Designing a minibinder against rubrerythrin

The target was rubrerythrin from Geothermobacter hydrogeniphilus.

Target sequence: MKTLTSEDIILQMVQMELQAMHFYQHAAGCLQDEDARFHFELLADEELEHARSFHALLPSPEAVSFEEMEQAPPQPCDEVDCAALAGFNQLQALEMALRLERKVEQDLRRRCETINDAQARAVLEKNIYSTEGHALLIAEDLERLRSSGTGS

Starting binder: MRIEEAIDDVIEKAKDPDLEFAKEYLKLALKIYEKAKNFKSRLESAEEGVKKAMMRFLGLSEEEAEEIMEKLR

Every structure and binding outcome described here came from computer prediction, and none was measured.

We began with I32->Y, on the binder's second helix, where the isoleucine rested against the target's H39, L42 and L137. The modelled interaction got weaker, so the starting binder remained our reference, the best design so far. Tyrosine reached the target's F38 but let go of L137, which suggests that a long, rigid ring sat poorly in this largely hydrophobic patch.

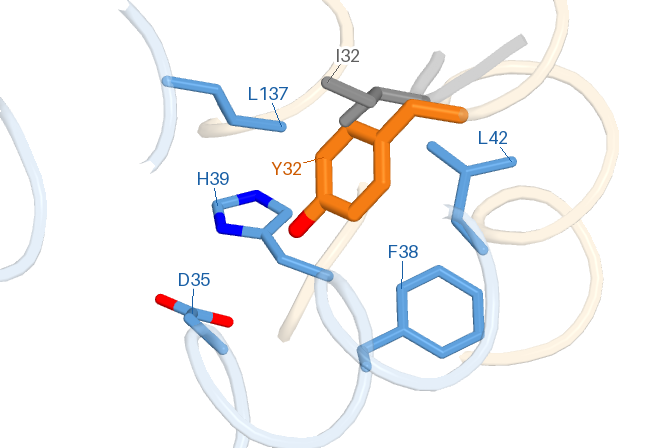
I32->Y beside the target's F38, H39, L42 and L137, with the old side chain in gray, the new one in orange and target residues in blue. Each close-up shows one of several predicted models, with close polar atoms joined by dashes; the description keeps to bonds found in a majority of the models.

Next came E44->K, on the third helix, at a glutamate with no consistent hold on the target. This was a predicted gain, and the design became the reference. Lysine made no lasting contact either, and the binder's R42 stopped packing against the target's D35, so the contacts don't explain the gain. Perhaps the added positive charge suited an acidic target from a distance.

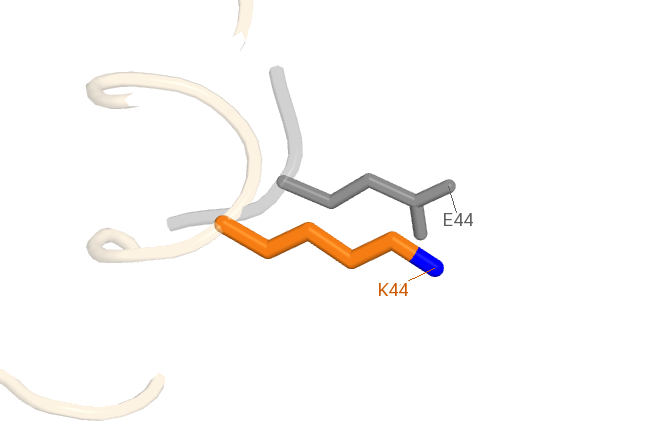
E44->K, with no target residue near enough to be drawn.

E24->D shortened a second-helix glutamate that lay against the target's K126 and Y129. The predicted loss was large, and we dropped the edit. The binder could no longer be placed reliably on the target. Since aspartate keeps the charge, the likely problem was its shorter reach or its poorer fit in a helix.

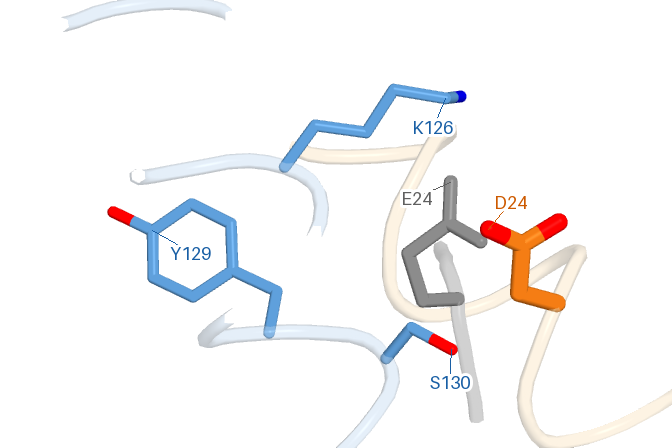
E24->D with the target's K126, Y129 and S130.

With S45->R we changed a third-helix serine that had no regular partner on the target. The modelled interaction weakened, and serine stayed. Arginine formed a salt bridge with the target's D35, but also came close to the target's R144. Repulsion between the two arginines may have cost more than the bridge was worth.

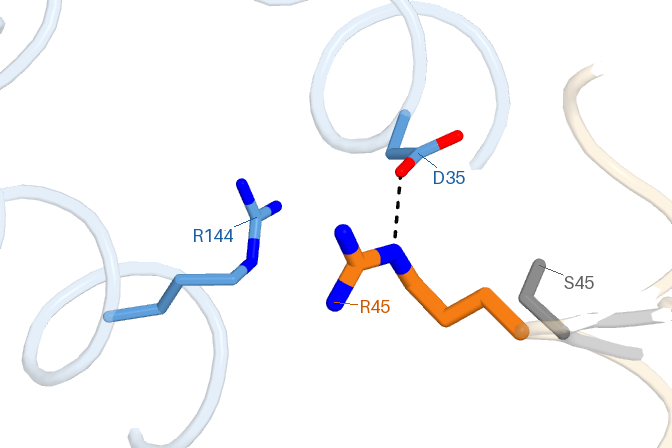
S45->R with the target's D35 and R144.

I32->F returned to the isoleucine, which in this reference touched the target's L42 and L137. The modelled interaction became much weaker, and the reference stood. Phenylalanine kept those contacts and added the target's F38 and H39. Touching more was no help, and, as with tyrosine, the ring was probably too bulky or stiff for the space.

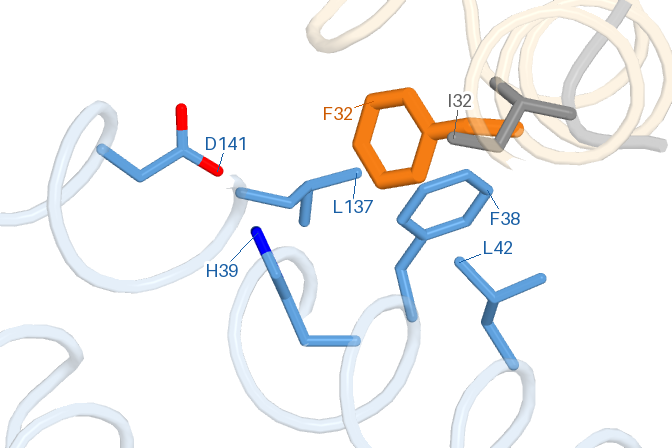
I32->F among the target's F38, H39, L42, L137 and D141.

Then we tried R42->Y, on the third helix. The arginine packed against the target's E34 and F38, hydrogen-bonded to the backbone of E34, and made salt bridges with E34 and D35. The result was a predicted loss, so we set the edit aside. Tyrosine lay against the target's F38, H39 and D141, with a hydrogen bond to D141, and new contacts appeared elsewhere too. The ring seems to have moved the binder into a less favorable position.

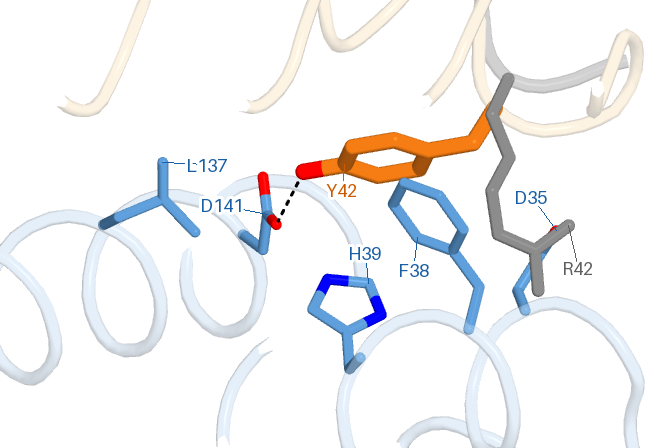
R42->Y with the target's D35, F38, H39, L137 and D141, the old binder laid onto the new pose.

R42->L replaced the same arginine, with its salt bridges to the target's E34 and D35. The modelled interaction got stronger, and this design took over as the reference. Leucine packed against the target's E34, D35 and F38. Around it, the binder's I32 and A36 met F38, and its S41 hydrogen-bonded to E34. A compact hydrophobic side chain apparently let the surfaces fit together, which mattered more than exposed salt bridges.

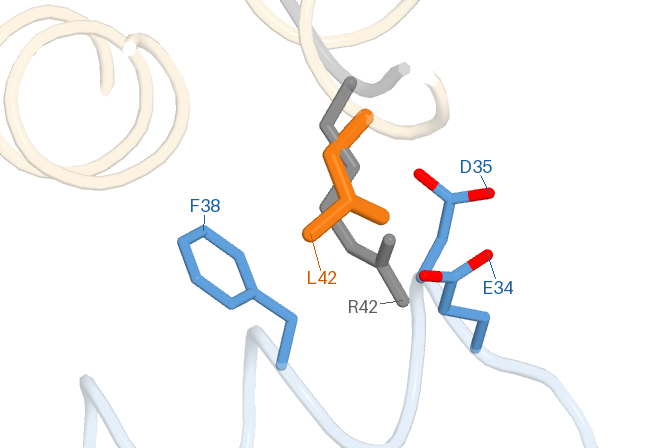
R42->L against the target's E34, D35 and F38.

In the next design, I32->R, the isoleucine being replaced touched the target's F38, H39, L42 and L137. The modelled interaction was essentially unchanged, and we kept isoleucine. Arginine held all but H39 and formed a salt bridge with the target's D141, while the binder's S41 and S45 lost their hydrogen bonds. Its flexible stem could probably fit where the rings could not, with benefits and costs roughly cancelling.

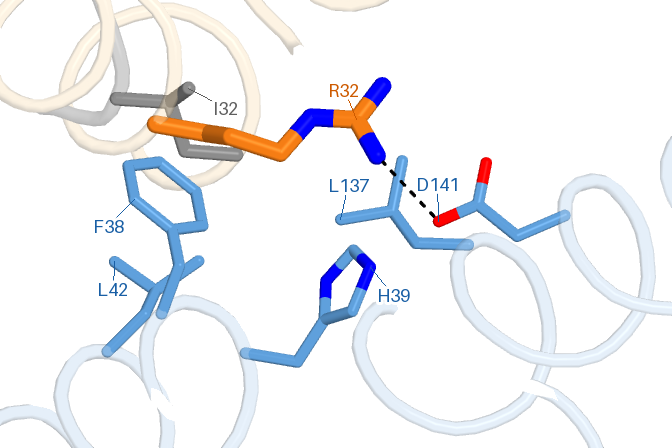
I32->R among the target's F38, H39, L42, L137 and D141.

E24->Q took the charge off the glutamate lying against the target's K126 and Y129. A large predicted loss followed, and the edit was discarded. Glutamine touched the same residues, though farther away the binder's I32 slipped off the target's H39, and its A36 off F38. Length alone was evidently not enough. The negative charge may matter beside K126, even though no salt bridge was seen there.

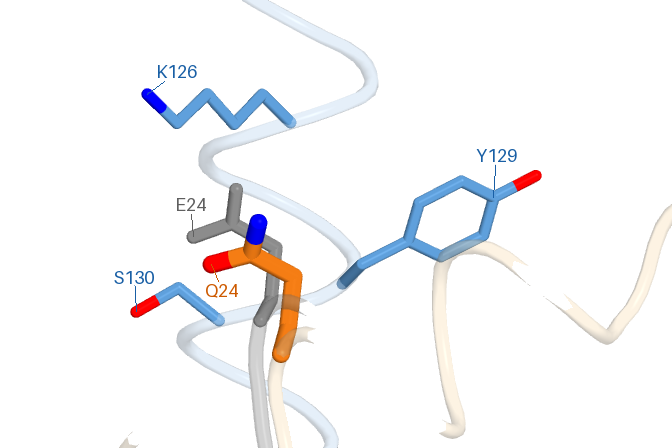
E24->Q with the target's K126, Y129 and S130.

A36->M enlarged a second-helix alanine that sat against the target's F38. This made the modelled interaction far weaker, and alanine stayed. Methionine touched the target's L42 instead, and the binder's I32 also lost F38. The longer side chain likely acted as a wedge where the two proteins needed to come close.

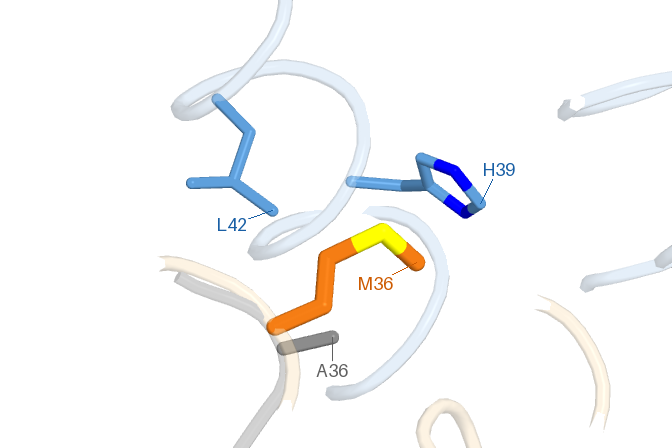
A36->M with the target's H39 and L42, the old binder laid onto the new pose.

E20->N altered another second-helix glutamate, this one resting on the target's Y129. There was no clear predicted change, so the reference stayed as it was. Asparagine rested on Y129 too, suggesting that this contact depended little on charge or exact length.

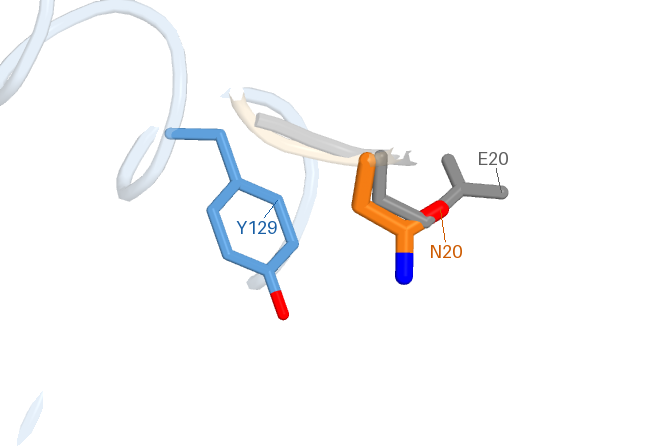
E20->N beside the target's Y129.

One residue along, F21->Y added a hydroxyl to a ring that packed against the target's E132 and G133. We saw a large predicted loss and kept phenylalanine. No dependable binding pose emerged, so the reason is uncertain, but there may have been neither room nor a partner for the hydroxyl.

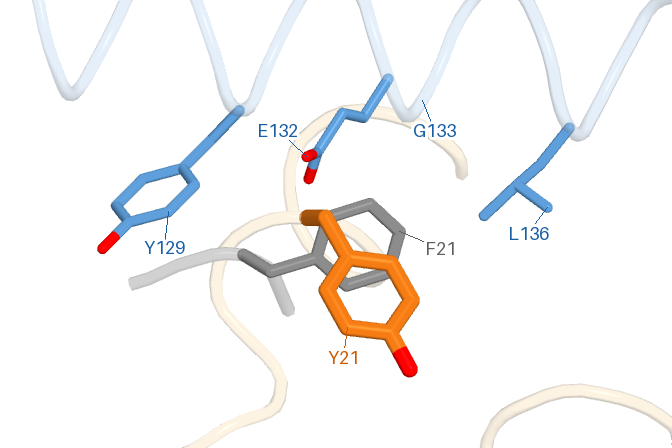
F21->Y with the target's Y129, E132, G133 and L136.

E24->G removed the side chain that lay along the target's K126 and Y129. The modelled interaction was much weaker, and the edit went no further. Once more the binder had no well-defined place on the target. Glycine offers neither reach nor charge, and it may also have loosened the helix.

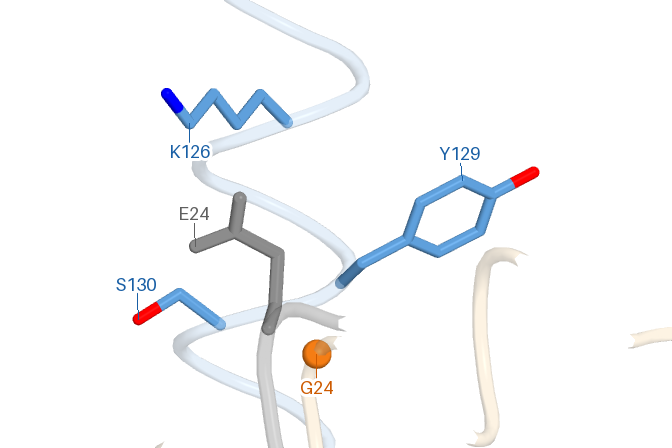
E24->G with the target's K126, Y129 and S130.

Y25->F took the hydroxyl off a second-helix tyrosine that covered the target's G133 and L136. It brought a predicted gain and gave us a new reference. Phenylalanine kept those contacts and reached the target's L137, although the binder's K35 lost its salt bridge to the target's D45. Glycine leaves a hollow on a helix surface, and a wholly nonpolar ring probably settled better into this one, next to the leucines.

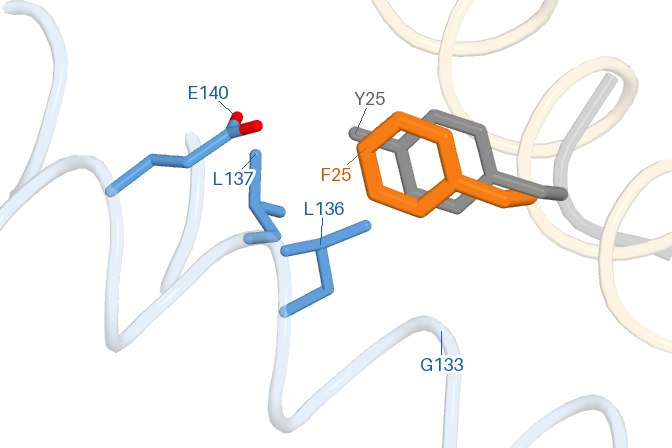
Y25->F with the target's G133, L136, L137 and E140.

L42->D put an acid in place of the binder leucine that packed against the target's E34, D35 and F38. The modelled interaction weakened sharply, so leucine remained. Aspartate lost that packing and sat near the like charge of D35, and the binder's S41 lost its hydrogen bond to E34. Repulsion and lost hydrophobic contact probably both contributed.

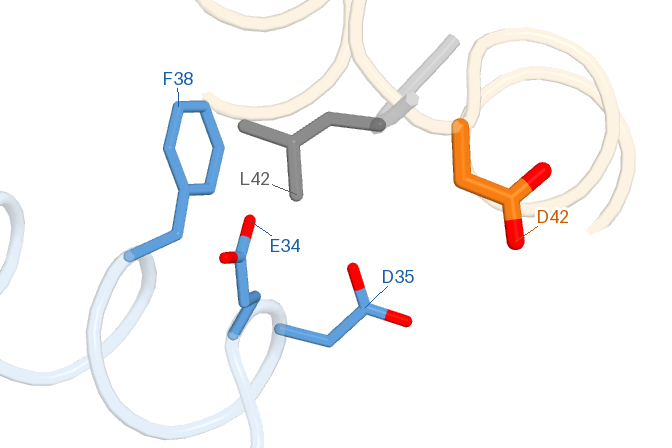
L42->D with the target's E34, D35 and F38.

We then tried F21->Y on the reference carrying F25, where the binder's F21 touched the target's E132, G133 and L136. This was a predicted loss, smaller than before, and phenylalanine stayed. Tyrosine kept only E132, and the binder's R56 stopped packing against the target's L136. Again the hydroxyl seems to have kept the ring from settling against G133.

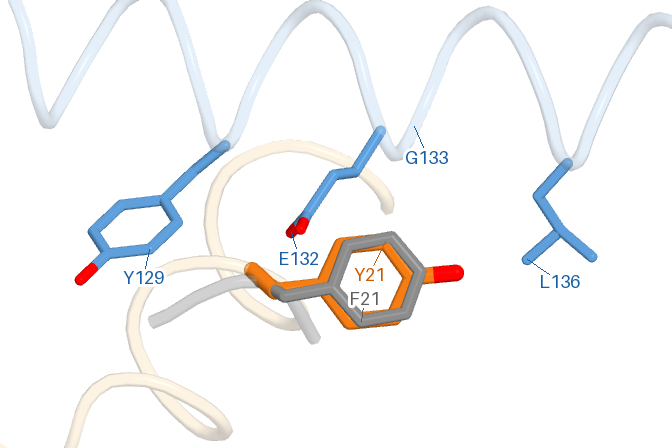
F21->Y in the binder carrying F25, with the target's Y129, E132, G133 and L136.

The best design overall was therefore Y25->F + R42->L + E44->K. Its modelled interaction was much stronger than that of the starting binder, and its interface was predicted with confidence.

Final binder: MRIEEAIDDVIEKAKDPDLEFAKEFLKLALKIYEKAKNFKSLLKSAEEGVKKAMMRFLGLSEEEAEEIMEKLR

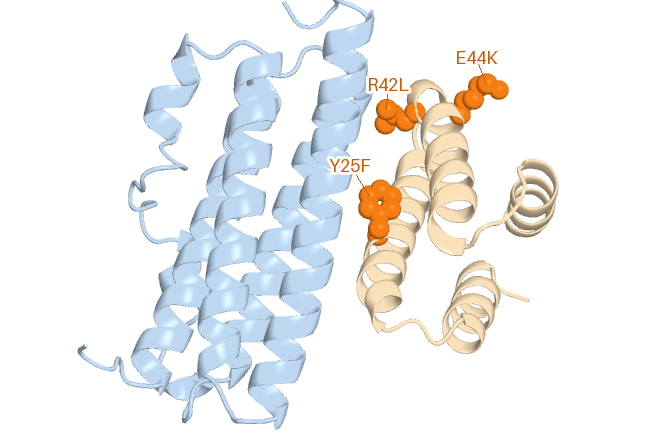
The final complex, with the target in pale blue, the binder in pale orange and the side chains that differ from the start as orange spheres.

So what did this target want from a binder? The predictions favored hydrophobic side chains of the right size on two neighboring patches. Over the target's G133, L136 and L137, they preferred phenylalanine to tyrosine at binder positions 21 and 25. Around the target's F38, they favored isoleucine at binder position 32, with arginine tolerated, a small alanine at 36 and leucine at 42. The binder's L28, never varied, packed against the target's H134 and L137 between these patches.

Among the polar positions, the predictions favored glutamate at 24, beside the target's K126 and Y129, over every replacement tried, while position 20 accepted asparagine. They also favored serine at 45, which ended up hydrogen-bonded to the target's D35, and lysine at 44, away from direct contact. They argued against aromatic rings at binder position 32, a long side chain at 36, tyrosine or an acid at 42, and arginine at 45, near the target's R144. On this surface, a new salt bridge or an extra contact was not enough to ensure a predicted gain.